# Mutations at the interface of a minibinder and NusB

Target, transcription antitermination protein NusB from Flexistipes: MKTKRLLSREYAVQMMYHVSVGDASSDEALHFFWFSHGEDEKFVKDFAEDLFHKAYRNMSYNDELVRKYLKKGWSYDRLGEVEKAVFRVALAELFEGDAPVYAILDDYVSIASSYMDEKSASLVNGILDKIKSEFDIDRDRVQRD

Starting minibinder, 82 residues: MSKELKQKELDVRVALMQVLRKLQKGKLSAETLDKIIKALEDEKEEYKEMVKENGSPGSNNKILDQIDALIAEAKKKKKEAE

Predicted complex (target, then binder):
């Protein structure tokens, strides 16, 4: 059984897919996702929508980060739309979320693996790890007053 | 659930959004509404076939219900346009 956070992360990715493939505004993407999905638990819904809003408002910046860190021989415009949606949500959570970095990487790579082939899922992992390292993203949990 | 079914569900949800937009925005001819109904019926059968081949869909899934609702709405609008 998937965790509630994994479900929320996947739902946010699907909402982003509506933005790019469906040419949806943020309000439309949320509305139509829940229209075809139905109801879910409050935590799952709230967390998914929070992630989606972070992804939506940071989309242009995070798209450019992916372009910058693509390996030679990869073209951003040839990435699948699911891959782009995964990057948008994952980077938004990585930069602005509260979850441990390892949980973010594990869940978004798992989501990617459920949609795409091993080569594409490996690419998602490599780029996320590269950006995490380049920006020294580490949620140090040393307690402070 | 298989990768093919997951991708199909994702694309169907977008298609339903696009149909709902069309039904809400304009006065549509009976001919256009017939094409929409046929496309929805084809999408429904294709999705059902894919579910049979790939196992059960996810638990929170209203795709078939919403296809049927959009078909009903399109048929209602066609009757009004005639």
């Amino acid at each position: 059984m998937k965790t509630k956070r994994l479900l929320s992360r996947e739902y946010a990715v699907q909402m982003m897919y509506h933005v790019s493939v469906g040419d949806a505004s943020s309000d439309e993407a949320l509305h139509f996702f829940w229209f075809s999905h139905g109801e879910d638990e409050k935590f799952v819904k709230d967390f998914a929508e929070d992630l989606f809003h972070k992804a939506y408002r940071n989309m242009s910046y995070n798209d450019e980060l992916v372009r910058k860190y693509l390996k030679k021989g990869w073209s951003y415009d040839r990435l699948g739309e699911v891959e782009k949606a995964v990057f948008r949500v994952a980077l938004a959570e990585l930069f602005e979320g509260d979850a441990p970095v390892y949980a973010i990487l594990d869940d978004y790579v798992s989501i990617a693996s459920s949609y795409m082939d091993e080569k594409s899922a490996s690419l998602v992992n490599g780029i996320l790890d590269k950006i995490k390292s380049e920006f020294d993203i580490d949620r140090d949990r040393v307690q402070r007053d | 659930m298989s990768k093919e079914l997951k991708q199909k569900e994702l694309d169907v949800r977008v298609a339903l959004m696009q149909v709902l937009r069309k039904l809400q925005k304009g006065k549509l001819s009976a001919e256009t509404l017939d094409k929409i109904i046929k496309a929805l019926e084809d999408e429904k059968e294709e999705y059902k076939e894919m579910v049979k081949e790939n196992g059960s869909p996810g638990s929170n899934n209203k795709i078939l219900d919403q296809i049927d609702a959009l078909i009903a709405e399109a048929k209602k609008k066609k009757k009004e346009a005639e």

The site on NusB was mostly helical. The binder's first helix ran from target Ser114 and Tyr115, across Tyr17, His18 and Val21, to Glu28 and Phe32. A binder loop and the third helix met the target stretch from Phe35 to Glu39.

All structures and binding outcomes described here were predicted computationally, not measured. Mutations always refer to binder residues.

## Leu10Phe/Arg13Lys

In the first helix, Leu10 lay against target Gln14, Tyr17 and Tyr115, while Arg13 hydrogen-bonded to target Ser36 and touched His37. The calculation strongly disfavored this variant relative to the starting design and gave no reliable pose. Phenylalanine may have been too bulky, or lysine unable to reproduce arginine's hydrogen bonds.

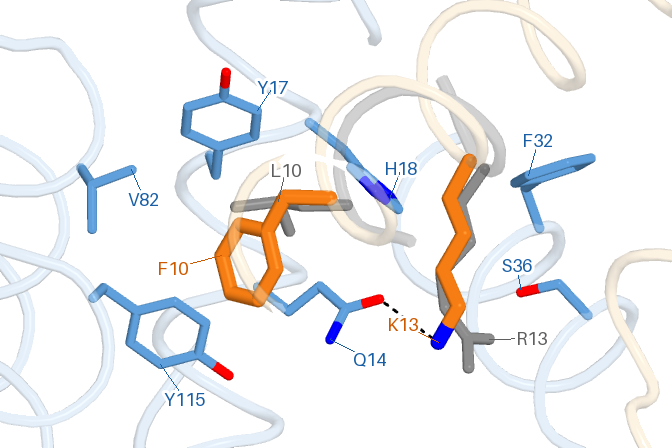
Leu10Phe and Arg13Lys near target Tyr17, Ser36 and Tyr115, with old side chains gray, new ones orange and target residues blue. Each close-up shows one of several predicted models, with close polar atoms joined by dashes; some don't hold up in repeat predictions, and the text doesn't count them.

## Leu10Thr/Leu20Arg

Binder Leu10 sat by target Tyr17 and Tyr115, and binder Leu20 rested on target Phe32. Replacing both was also heavily disfavored, and the binder could not be placed with confidence. Putting polar side chains against these aromatic rings plausibly cost hydrophobic packing.

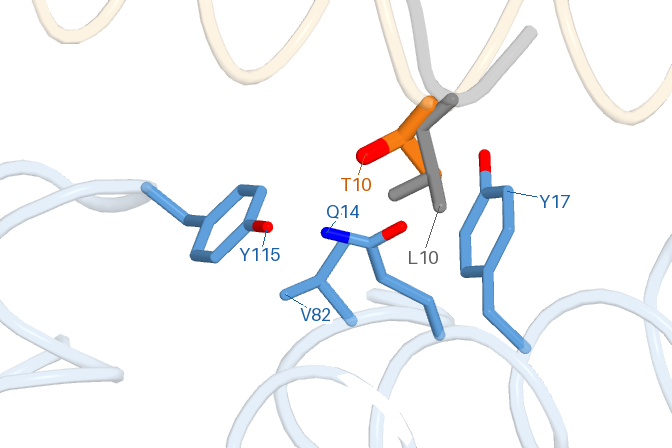
Leu10Thr among target Gln14, Tyr17, Val82 and Tyr115.

## Lys6Arg/Arg21Ala

Lys6 formed a salt bridge with target Glu10 and touched Ser114 and Tyr115, close to the like charge of target Lys2. Arg21 paired with target Glu28 and bonded to the backbone of Gly22 and Asp23. This variant was strongly disfavored, so the starting design stood. No dependable pose emerged to explain why, although alanine could have made none of arginine's side-chain bonds.

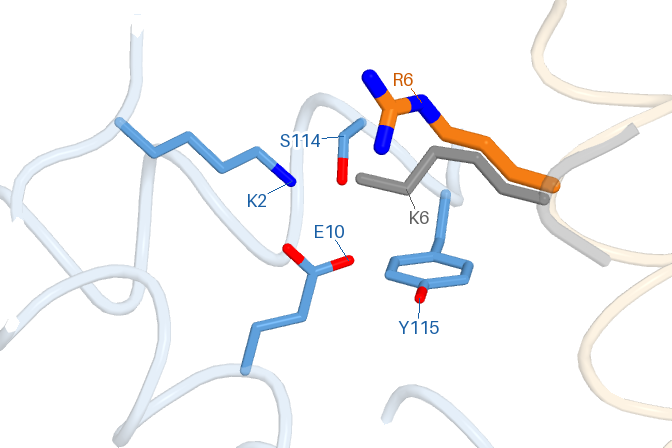
Lys6Arg beside target Lys2, Glu10, Ser114 and Tyr115.

## Lys6His/Gln7Met/Leu20Tyr/Arg21Phe

This variant replaced the salt-bridging Lys6 and Arg21, along with Gln7, which hydrogen-bonded to target Tyr17, and Leu20, which touched target Phe32. The calculation favored it, making it the best design so far.

His6 stayed against target Ser114 and Tyr115, and Met7 nestled among target Tyr17, Val82 and Tyr115. Tyr20 hydrogen-bonded to target His31 and touched Phe32 and Phe35, while Phe21 met target Glu28, His31 and Phe32. Broader packing on these aromatic patches probably outweighed the lost salt bridges and hydrogen bonds, though no single mutation could be credited.

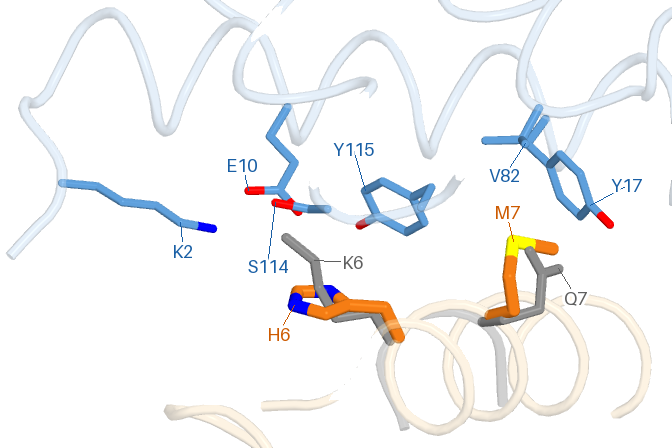
Lys6His and Gln7Met with target Lys2, Glu10, Tyr17, Val82 and Tyr115.

## Gln18Met/Gln66Val

Gln18 only grazed target Val21 and Gly22, and Gln66, in the third helix, now leaned on target Ser36. The pair was favored and joined the best design so far.

Met18 settled against target Gly22, and Val66 contacted target Phe32, Phe35 and Ser36, although binder Phe21 drew away from target His31 and Phe32. Nonpolar side chains likely suited these surfaces better than glutamine's amide.

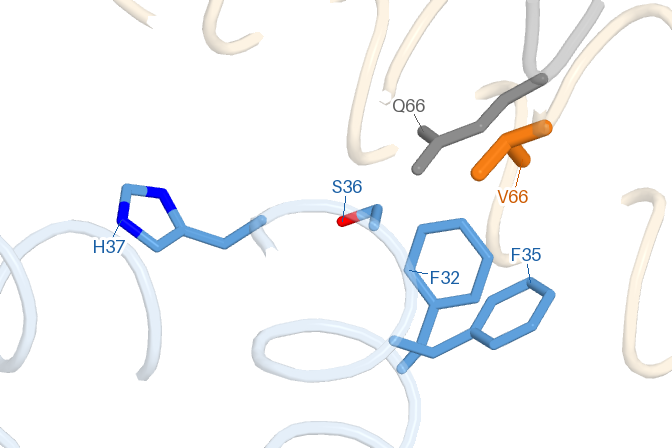
Gln66Val next to target Phe32, Phe35, Ser36 and His37.

## Arg13Trp/Lys77Ala

Arg13 bonded to both the side chain and backbone of target Ser36, whereas Lys77, in the third helix, had no lasting target contact. The calculation disfavored the change.

Trp13 lay against target Phe32, Ser36 and His37 without those bonds, and binder Lys25 lost its salt bridge to target Glu28. Since Ala77 also stayed clear of the target, position 13 was the likelier cause.

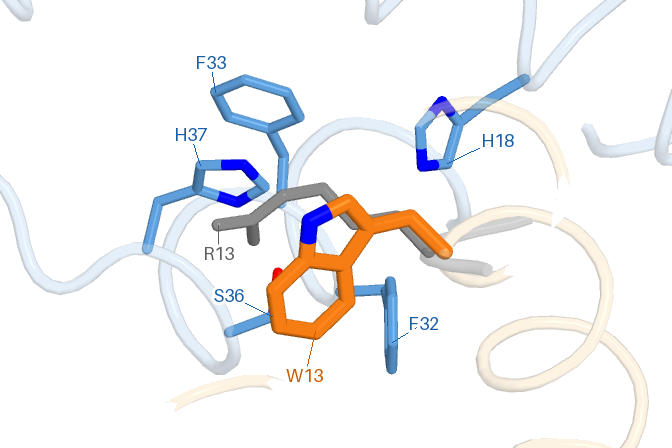
Arg13Trp among target His18, Phe32, Ser36 and His37.

## Asp11Asn/Arg13Trp

Here the same replacement of Arg13, the partner of target Ser36, accompanied a change at Asp11, which hydrogen-bonded to target Tyr17. This combination was disfavored too.

Asn11 kept the bond to target Tyr17, while Trp13 again traded hydrogen bonds for packing. The repetition suggested that a large ring was a poor substitute for arginine's polar contacts.

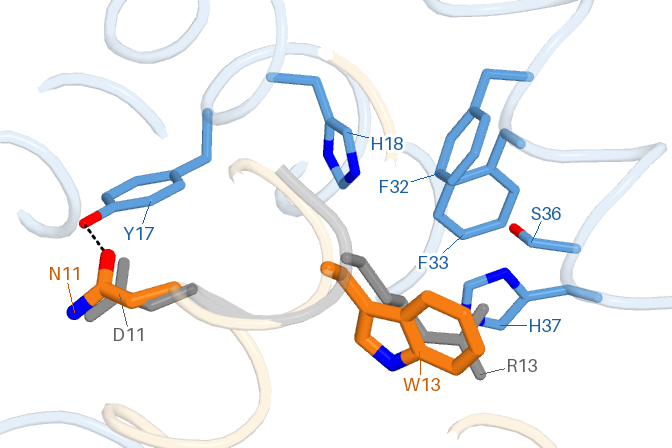
Asp11Asn and Arg13Trp with target Tyr17, Phe32, Ser36 and His37.

## Asp11Asn/Tyr20Arg

Asp11 bonded to target Tyr17, and Tyr20 bonded to target His31 while resting on Phe32 and Phe35. Against the best design so far, the variant was disfavored.

Asn11 again preserved its bond. Arg20 still reached both target phenylalanines but lost His31, which may explain the result. However, Asp11Asn appeared only in disfavored variants, so removing that charge could also have mattered.

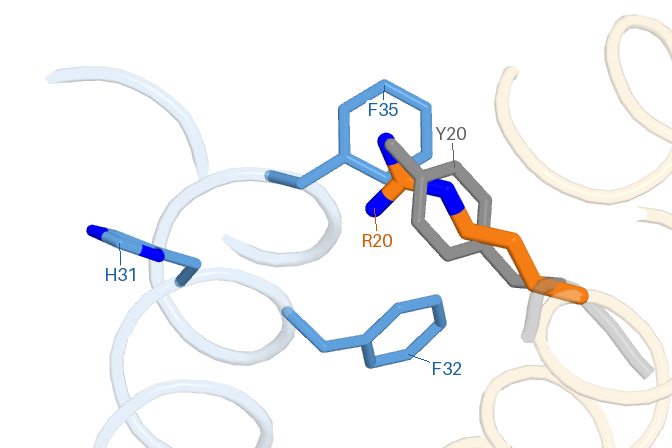
Tyr20Arg beside target His31, Phe32 and Phe35.

## Val14Phe/Ile63Arg

Val14 sat mid-interface against target Tyr17, His18 and Val21, and Ile63, in the third helix, brushed target Ser36. The calculation disfavored this pair by a wide margin.

Phe14 lost target Tyr17 and reached Gly22, which binder Met17 and Met18 no longer touched. Binder Arg13 lost its bond to the side chain of target Ser36. The larger ring probably crowded its neighbors, though Arg63, with no steady target contact, might have disturbed the binder itself.

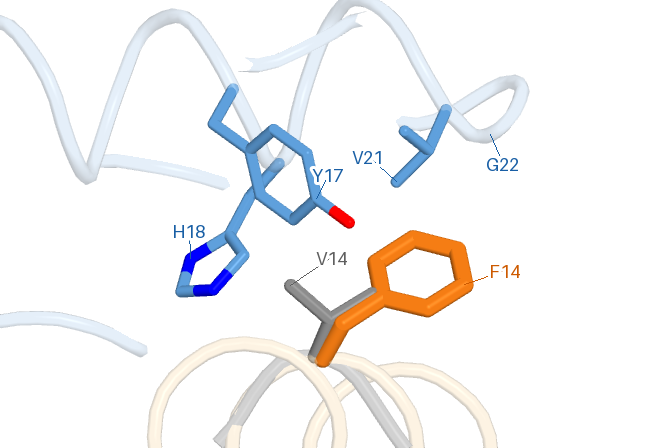
Val14Phe against target Tyr17, His18, Val21 and Gly22.

## Met7Lys/Arg13Lys/Leu16Phe/Tyr20Phe

Met7 contacted target Tyr17, Val82 and Tyr115, and Leu16 touched target Phe32. Arg13 and Tyr20 hydrogen-bonded to target Ser36 and His31, respectively. The set was strongly disfavored.

Lys7 retained only target Val82, and Lys13 made just glancing contacts. Phe16 and Phe20 preserved the earlier packing, but the bond to target His31 went with the tyrosine hydroxyl. Lost packing at position 7 and lost hydrogen bonds probably added up.

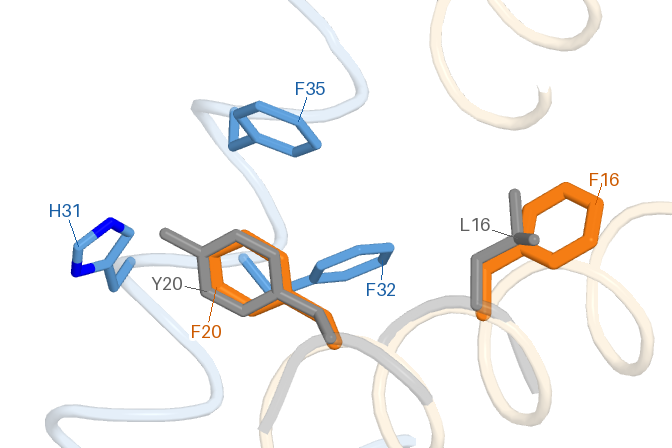
Leu16Phe and Tyr20Phe by target His31, Phe32 and Phe35.

## Met17Glu/Val66Met

Met17 lay among target His18, Gly22, Ala24 and Phe32, and Val66 touched target Phe32, Phe35 and Ser36. The calculation disfavored these replacements.

Met66 kept valine's partners. Glu17 gained a hydrogen bond to target His18 but lost Gly22, as did binder Met18. The new bond may not have repaid the cost of placing a charge in largely nonpolar surroundings.

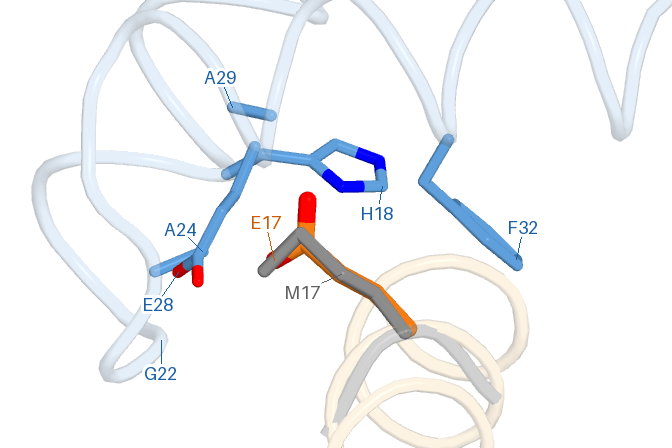
Met17Glu among target His18, Gly22, Ala24, Glu28 and Phe32.

## Leu16Phe/Met18Phe/Phe21Tyr/Lys62Asn

Leu16, Met18 and Phe21 touched target Phe32, Gly22 and Glu28, respectively, and Lys62 in the loop lay along target His37 and Gly38. This variant came out heavily disfavored.

Tyr21 and Asn62 bonded to the target backbone at Glu28 and Ser36, respectively. Yet Phe16 hardly reached the target, Phe18 had no stable contact, and binder Val66 lost target Phe32 and Phe35. The added hydrogen bonds apparently could not make up for poorer packing.

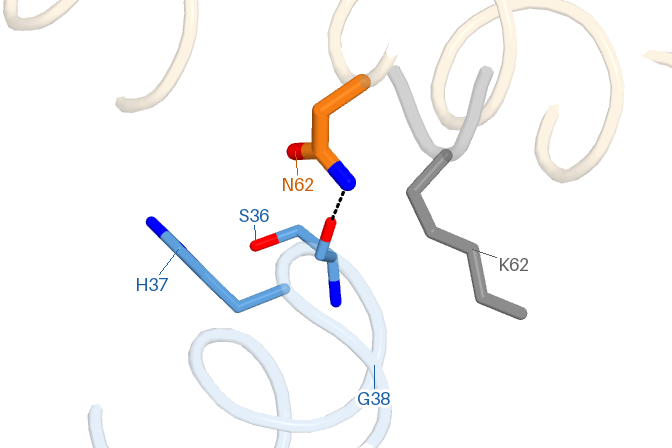
Lys62Asn alongside target Ser36, His37 and Gly38.

## His6Ile/Leu10Asn

His6 rested on target Ser114 and Tyr115, and Leu10 on target Gln14, Tyr17 and Tyr115. The calculation strongly disfavored the double mutation.

Ile6 kept only target Tyr115, and Asn10 only target Tyr17. Asparagine is close to leucine in shape but polar, so it probably covered the tyrosine patch poorly. The share due to Ile6 remained unknown.

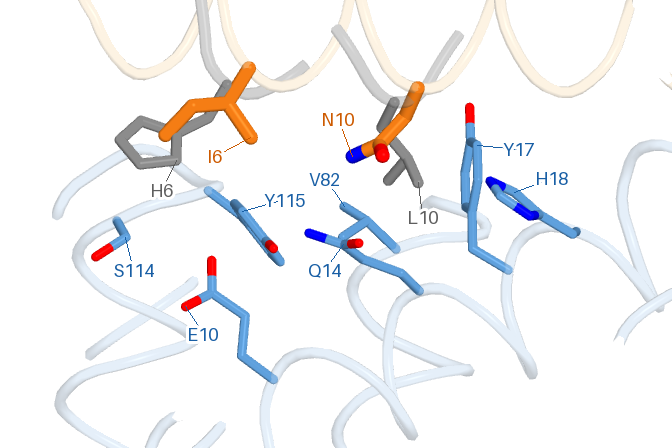
His6Ile and Leu10Asn with target Gln14, Tyr17, Ser114 and Tyr115.

## Ser2Asn/Tyr20Trp

Ser2, just ahead of the first helix, skimmed target Ser114, while Tyr20 spanned target His31, Phe32 and Phe35. Changing them was disfavored.

Asn2 made no persistent contact, and Trp20 touched only target Phe32, without the bond to His31. Tyrosine's shape and hydroxyl seemed to matter more here than ring size.

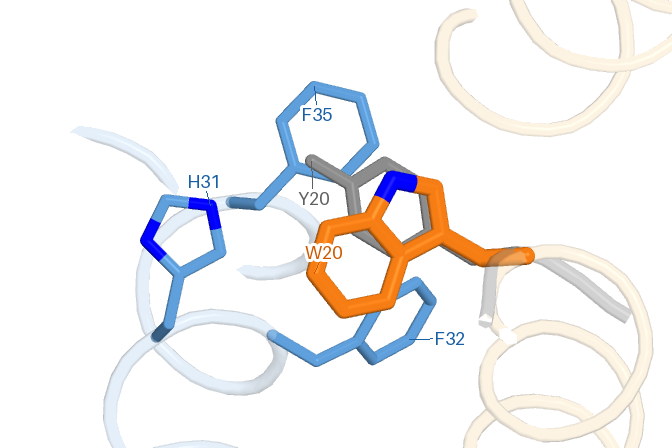
Tyr20Trp near target His31, Phe32 and Phe35.

## Lys3Gln/Leu10Lys/Arg13Ile/Met18Arg

Lys3 lay along target Ser114 to Asp117, and Leu10 covered target Tyr17 and Tyr115. Arg13 bonded to target Ser36, and Met18 touched target Gly22. The variant was disfavored by a large margin and yielded no trustworthy pose. A charge at position 10 and the removal of arginine's hydrogen-bond donors were plausible causes, but there were no contacts to confirm either.

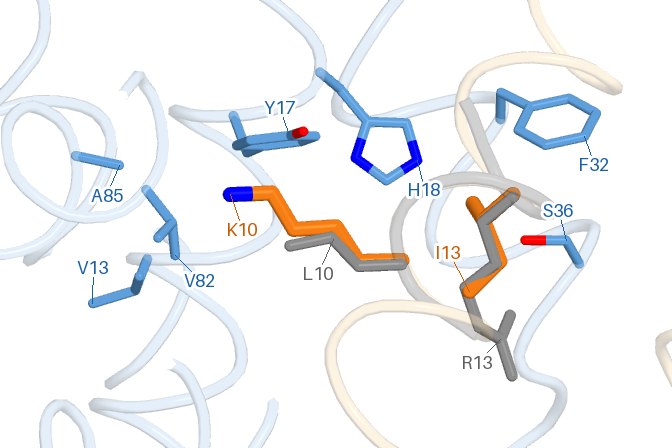
Leu10Lys and Arg13Ile, laid onto the earlier design's pose, near target Tyr17, His18, Phe32, Ser36 and Val82.

## Arg13Gly/Phe21Val/Lys25Pro/Lys62Arg

Arg13 bonded to target Ser36, Phe21 and Lys25 both engaged target Glu28, and Lys62 touched target His37 and Gly38. The calculation disfavored this combination.

Gly13 lost the hydrogen bonds and Pro25 the salt bridge, and binder Tyr20 no longer bonded to target His31. Val21 still touched target Glu28, and Arg62 bonded to the backbone of target His37. The losses likely outweighed that gain, and glycine and proline may also have destabilized the helix.

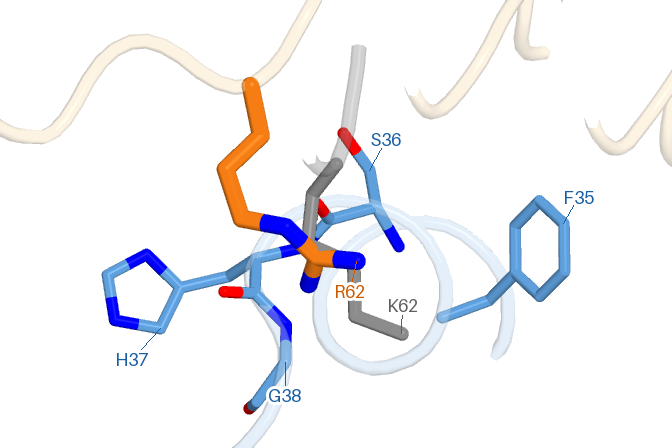
Lys62Arg beside target Phe35, Ser36, His37 and Gly38.

## Lys62Arg/Ala69Ile

Lys62 rested on target His37 and Gly38, while Ala69, in the third helix, had no consistent target contact. The calculation favored this pair, and both mutations were kept.

Arg62 retained lysine's partners, bonded to the backbone of target Phe35 and made a backbone-to-backbone bond with target Ser36. Ile69 lightly brushed target Phe35, and binder Ser59 gained a hydrogen bond to target Tyr11. A better-anchored loop was a plausible explanation, although neither mutation was tested alone.

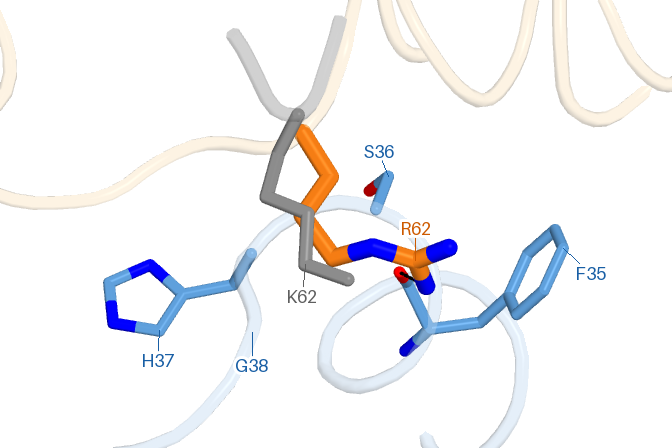
Lys62Arg with the target segment from Phe35 to Gly38.

## The resulting design

The best design overall carried Lys6His/Gln7Met/Gln18Met/Leu20Tyr/Arg21Phe/Lys62Arg/Gln66Val/Ala69Ile. The calculation strongly favored it over the start, and its interface was predicted with confidence.

Final sequence: MSKELHMKELDVRVALMMVYFKLQKGKLSAETLDKIIKALEDEKEEYKEMVKENGSPGSNNRILDVIDILIAEAKKKKKEAE

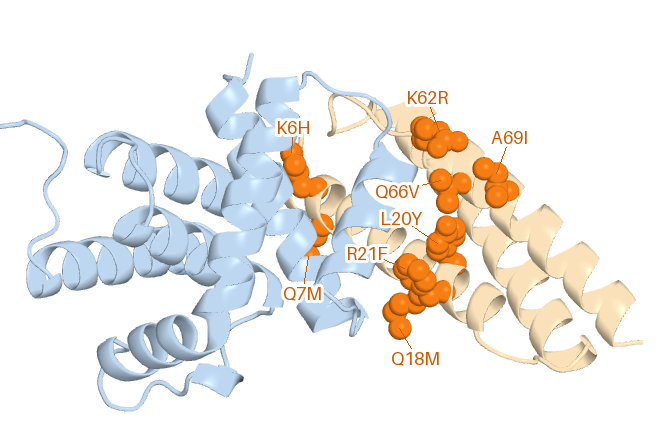
The whole final complex, with NusB pale blue, the binder pale orange and side chains that differ from the start as orange spheres.

## What the predictions favor against NusB

The predictions favored a helix with medium-sized nonpolar side chains at its center: binder Met7 and Leu10 against target Tyr17 and Tyr115, a compact Val14 against target His18 and Val21, and Met17 and Met18 by target Gly22. Binder Tyr20 and Val66 covered the other aromatic patch, target Phe32 and Phe35. At the edges, binder Lys3 and His6 lay on target Ser114 and Tyr115, and binder Phe21 and Lys25 met target Glu28.

The favored polar contacts were arginine at binder position 13 to target Ser36, tyrosine at 20 to target His31, and aspartate at 11 to target Tyr17. A loop carrying Arg62, introduced together with Ile69, bonded along the target backbone from Phe35 to Glu39.

Every variant that replaced binder Leu10, Arg13 or Tyr20 was disfavored. The predictions also argued against charges at binder positions 7 and 17, bulky rings at 14, 16 and 18, and glycine or proline in the first helix. Because the mutations always came in groups, these preferences remain inferences about individual positions.